Researcher: The target is the DSBA oxidoreductase from Haloredivivus sp.: MPYDVNVGTGSGNVEWDGTEVELDGRPYLGDEDAEVTMVGYEDYFCPFCTGFHNPDFAAENNMNSAFEDILKNHIETGEVKYYFKNFPVVGGERPAEVSECFLEHGDAEAYWSFNYNHYQNSDELQELQQQNPDEYDSVMVSWAEKLDVEIDGFQSCIDNSEQSTTVQNHADEASALGATATPTQFVEGEMIEGAQPYSSFKPVIEDKLAQ

The starting minibinder is: MTKKEVIKKAIEAIEEGDPETMELVSFEVEEYGLNQTAEYLSGEVKPSKRIKSWLLKRLKKLLEEA

This is the structural model for those sequences.
Amino acid sequence: MPYDVNVGTGSGNVEWDGTEVELDGRPYLGDEDAEVTMVGYEDYFCPFCTGFHNPDFAAENNMNSAFEDILKNHIETGEVKYYFKNFPVVGGERPAEVSECFLEHGDAEAYWSFNYNHYQNSDELQELQQQNPDEYDSVMVSWAEKLDVEIDGFQSCIDNSEQSTTVQNHADEASALGATATPTQFVEGEMIEGAQPYSSFKPVIEDKLAQ
Amino acid sequence: MTKKEVIKKAIEAIEEGDPETMELVSFEVEEYGLNQTAEYLSGEVKPSKRIKSWLLKRLKKLLEEA
């Protein structure tokens, strides 16, 4: 588990602007009783999503990176409970499905380990998936083995695209909330679209905490 | 100008790579909410091969939908 925070699964849903956001059973980072809920809709192969989660990639490409600051200043402090949901807009469908297989046949810690490691290696993994999809899948099974995921179930899950409907439901939810780009974050229903700097998130989070 | 025409213009500008054309088109695409494409065209983000390729694929998908 690469994040030094509490991990759990959500209980119940929220409604933002008339759209039900499904959080029941969804993996989160932070405290169960955090006052502010943050939900990200992202694509594992989007370079702007990579930059958002990977400060070294962001610096190399002159992009904004806010996630580590949000983690340190708001998630580790118990103020924010953070969810990641899938919004594959270009090429990210396969890693999105694989992530849900890690959750289904592993646990929330396996899910977050995949999420972190995938963004840390996203250039290499994107090239691999494009040039040799079978090898990409083999690497994912190897990750599942190291994380003590139930392998027969995981293999069947990725081979049969068993999570394709889950991924589509997340993408439909993102669209219903008004997202058109990745990454997009919702902070208690307030949309912050694109890979914005931490300075865009801090005042929104603080405002929601004061409510 | 239509959304289709703006997207076609953006694809051409990215493929040609002329900085003056890219700067002008960056303002046009921003008007249609294509902010990440605008950041690439204006030079706010580094014009790497990965970002270029991803944006071209995104724009081509949007063109089919427009």

Modeller: Every structure and effect here is computed, not measured, with outcomes resting on how a prediction model rates the interface.

Researcher: What do Q36->N and E39->D do in the binder's third helix?

Modeller: The modelled interface improves, and this becomes the working design. N36 keeps glutamine's packing on target F48 and hydrogen bond to the T182 backbone, while adding packing on G194 and a backbone bond at A195. Position 39 stays peripheral. The shorter amide may fit these loops better, though the substitutions are not separated.

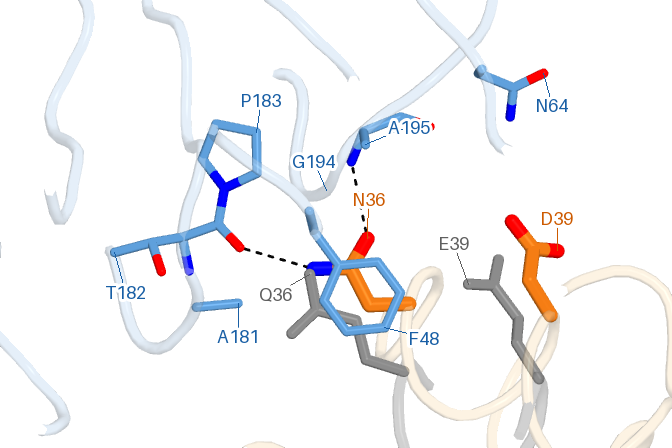
Q36->N and E39->D near target F48, N64, T182 and A195, with old side chains gray, new ones orange and target residues blue. Here and below, any dashes link polar atoms that lie close in one sampled model; the text counts only contacts that most of the models share.

Researcher: What about N36->Y with the loop substitution E44->S?

Modeller: The pair is computed to be strongly unfavorable, with no reliable placement of the binder. Tyrosine may be too bulky where N36 meets the target backbone, but the share due to S44 is unknown.

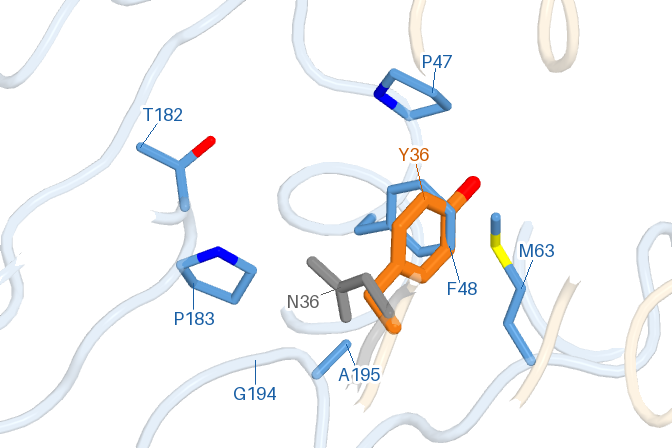
N36->Y overlaid on the earlier pose, near target F48, T182 and A195.

Researcher: And L55->Q with L62->I, in the fourth helix?

Modeller: By the model, this mutant is far less likely to bind, and its position is uncertain. The leucines only graze target F48 and T180, respectively, so their contacts do not explain the drop.

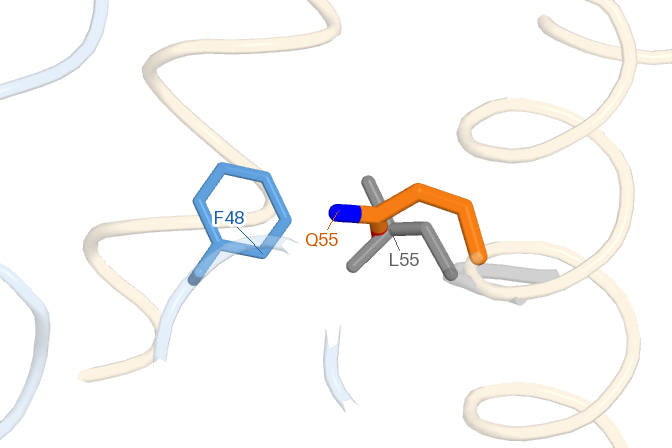
L55->Q beside target F48.

Researcher: How do L34->F and L55->D fare?

Modeller: The modelled interface deteriorates sharply, leaving no dependable pose. Loop residue L34 only brushes target E193. A charge at 55 might disturb the binder's own packing, but either substitution could be responsible.

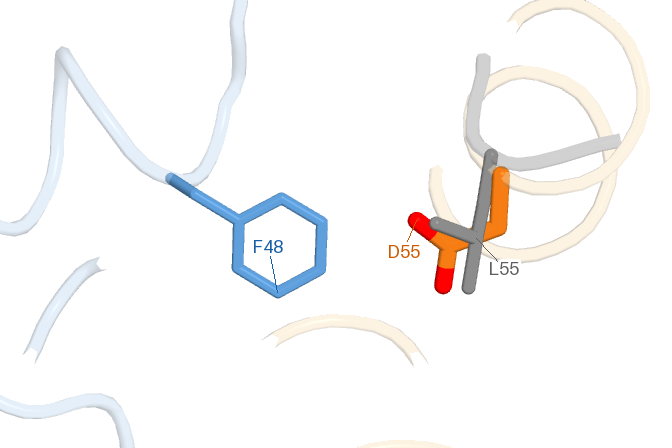
L55->D overlaid on the earlier pose, beside target F48.

Researcher: What happens with I51->V and K61->F?

Modeller: They are computed to be very unfavorable. In the fourth helix, V51 still packs on target P47, F48 and M63 but loses isoleucine's reach to N61. Binder F61 cannot make lysine's hydrogen bond to the target V89 backbone and finds no lasting contact. Both losses may matter.

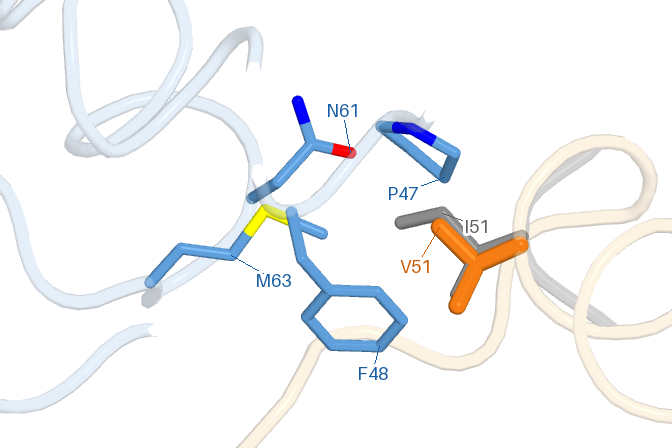
I51->V among target P47, F48, N61 and M63.

Researcher: And R58->Y, in the same helix?

Modeller: This mutant is more likely to bind, by the model, and becomes the working design. Tyrosine keeps arginine's hydrogen bond to the target T180 backbone and trades packing on V89 and V90 for A181. A rigid ring with a hydroxyl may suit that loop better than a flexible, charged chain.

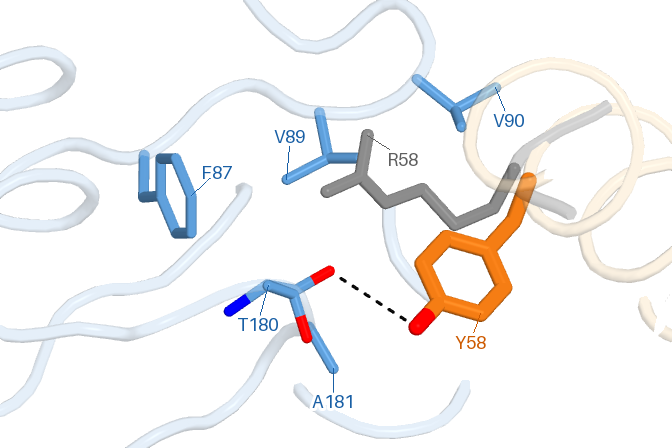
R58->Y near target V89, V90, T180 and A181.

Researcher: What follows from R50->Q with W54->L?

Modeller: The modelled interface deteriorates greatly. Binder R50 forms a salt bridge with target D123, packs on P47, and hydrogen bonds to S122, Q126 and the F45 backbone. Neutral, shorter glutamine keeps only the Q126 bond. L54 touches the same target residues as tryptophan, C46, P47, F48 and V90, but offers less surface. Either change could be costly.

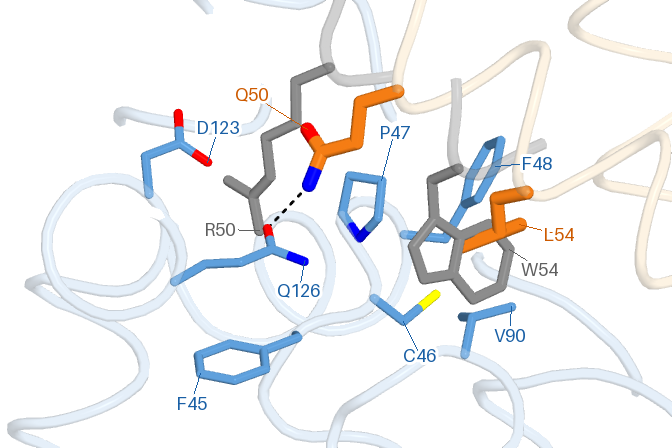
R50->Q and W54->L near target F45, P47, F48, V90, D123 and Q126.

Researcher: What does W54->K do?

Modeller: It is computed to be highly unfavorable, and the model cannot place the binder with confidence. Lysine presumably replaces a broad ring poorly, bringing a charge to the nonpolar patch around target P47 and F48.

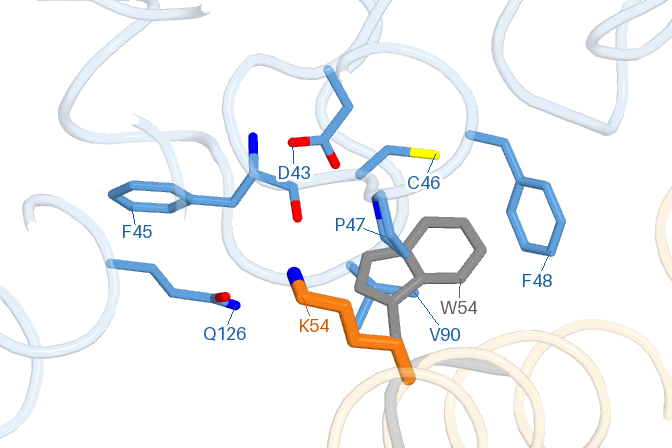
W54->K overlaid on the earlier pose, near target C46, P47, F48 and V90.

Researcher: And W54->M?

Modeller: Binding is much less likely, by the model. Methionine keeps target P47 and V90 but loses C46 and F48, and binder Y58 loses its bond to target T180. Being hydrophobic is apparently not enough here.

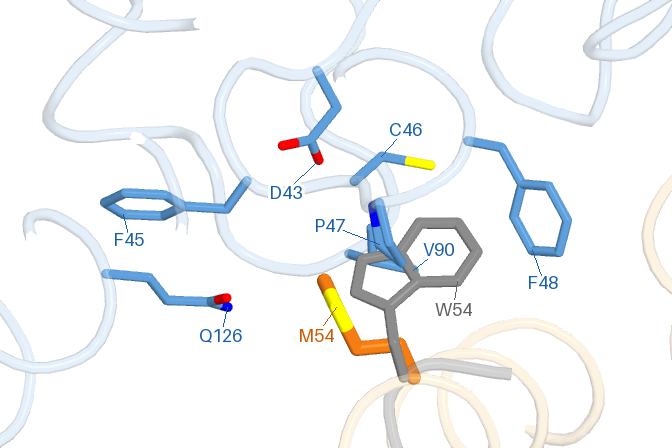
W54->M near target C46, P47, F48 and V90.

Researcher: How about I51->A?

Modeller: The modelled interface deteriorates severely, with no trustworthy pose. A methyl group probably cannot fill the space isoleucine occupies among target P47, F48, N61 and M63.

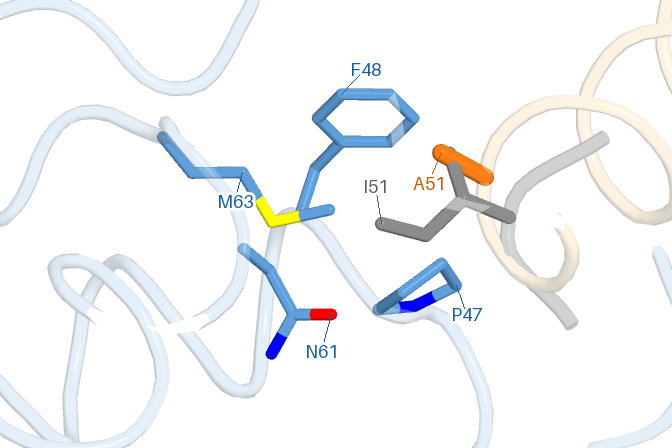
I51->A among target P47, F48, N61 and M63.

Researcher: What about W54->L alone?

Modeller: It too is computed to be strongly unfavorable. Leucine retains target P47, F48 and V90 but loses C46, and binder K57 comes off V90. Binder V45 and L55 gain packing on target F48 without making up the difference. Losing tryptophan's large, flat ring seems sufficient for a big drop, which leaves the earlier cost of R50->Q unresolved.

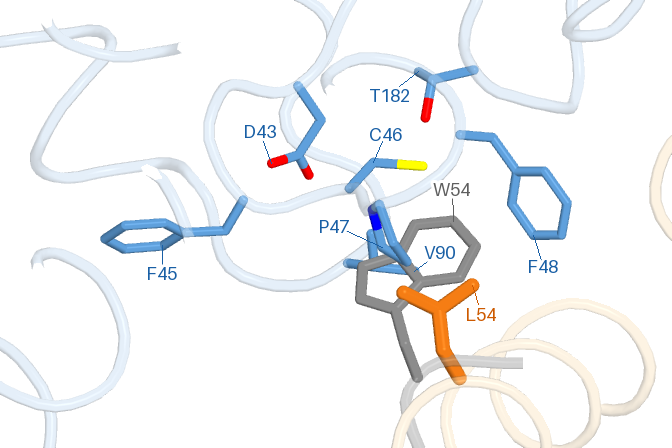
W54->L near target C46, P47, F48 and V90.

Researcher: And I51->Y?

Modeller: By the model, the mutant is far less likely to bind and has no well-defined pose. Tyrosine may crowd the space between target P47 and M63. Together with alanine, this suggests a site with little tolerance for a change in size.

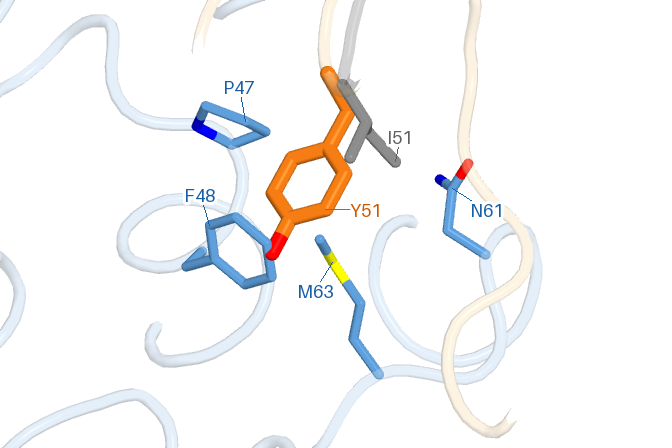
I51->Y overlaid on the earlier pose, among target P47, F48, N61 and M63.

Researcher: What does L62->Q do?

Modeller: The modelled interface is essentially unchanged, so the working design keeps leucine. Either side chain only skims target T180. This tolerance hints that L55->Q drove the earlier drop, although L62->I is never tested alone.

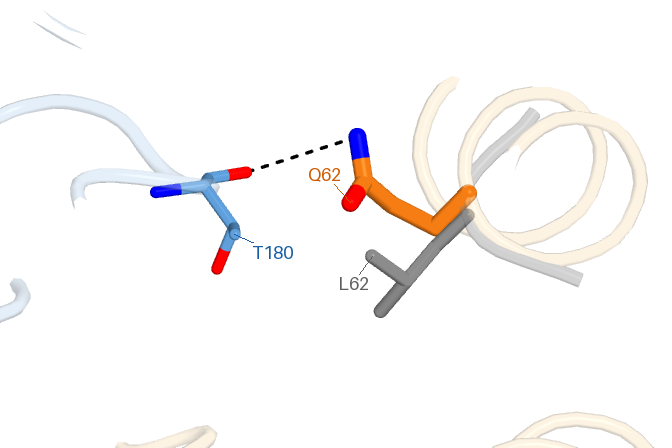
L62->Q beside target T180.

Researcher: And N35->F with E44->K?

Modeller: The pair is computed to be favorable and joins the working design. In the third helix, F35 exchanges asparagine's hydrogen bond to the target E193 backbone for packing on Q196. Where glutamate hardly reaches target N62, K44 hydrogen bonds to its backbone and to N64. Lysine can donate to carbonyl oxygens and may also suit this acidic target, but the credit cannot be divided.

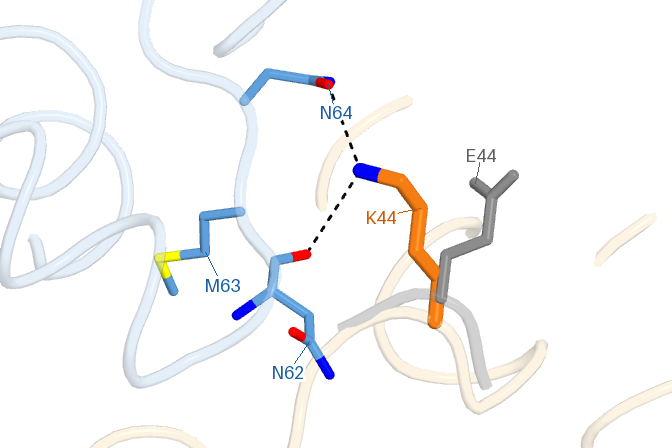
E44->K near target N62, M63 and N64.

Researcher: What about L55->F with Y58->W?

Modeller: The modelled interface deteriorates substantially. F55 now packs on target F48, while W58 keeps tyrosine's contacts and adds V89 and V90. However, binder W54 loses target F48, and K44 loses its bond to target N62. The larger rings may displace their neighbors, so extra local contact need not help the whole.

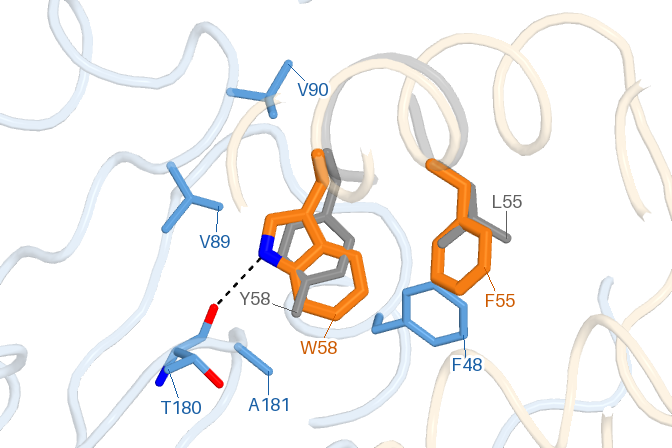
L55->F and Y58->W near target F48, V89, V90, T180 and A181.

Researcher: Which design comes out best, and what does this target want?

Modeller: The best carries N35->F, Q36->N, E39->D, E44->K and R58->Y. Its interface is confidently predicted, and by the model it is far more likely to bind than the start.

Its sequence is: MTKKEVIKKAIEAIEEGDPETMELVSFEVEEYGLFNTADYLSGKVKPSKRIKSWLLKYLKKLLEEA

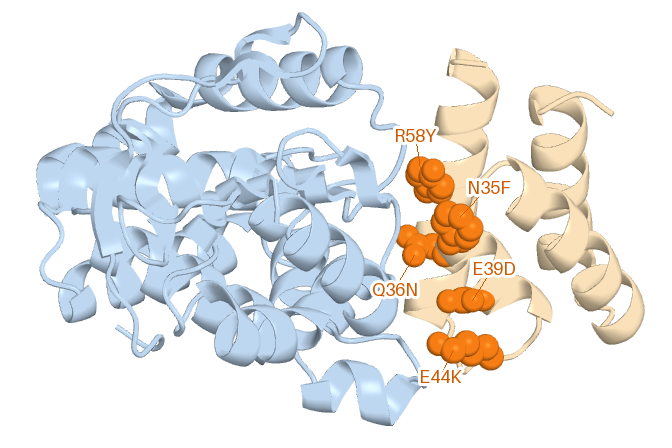
The final complex, with the target pale blue, the binder pale orange and substituted side chains as orange spheres.

Modeller: The predictions favor a closely fitted hydrophobic center: tryptophan at binder 54 across target C46, P47, F48, V89 and V90, and isoleucine at binder 51 against target P47, F48, N61 and M63.

Around it, they favor side chains that hydrogen bond to the target's loop backbones. The clearest gain is tyrosine at 58, reaching T180. Support from paired substitutions extends to asparagine at 36 for T182 and A195, lysine at 44 for N62, and lysine at 61 for V89. Similar evidence favors arginine at 50 opposite target D123 and phenylalanine at 35 on target Q196.

They argue against replacing binder W54 with a nonaromatic chain, shrinking or enlarging I51, or adding bulk at 55 and 58 together. Leucine is the cautious choice at 55, since every mutant changing it is predicted to fare much worse, whereas 62 tolerates glutamine.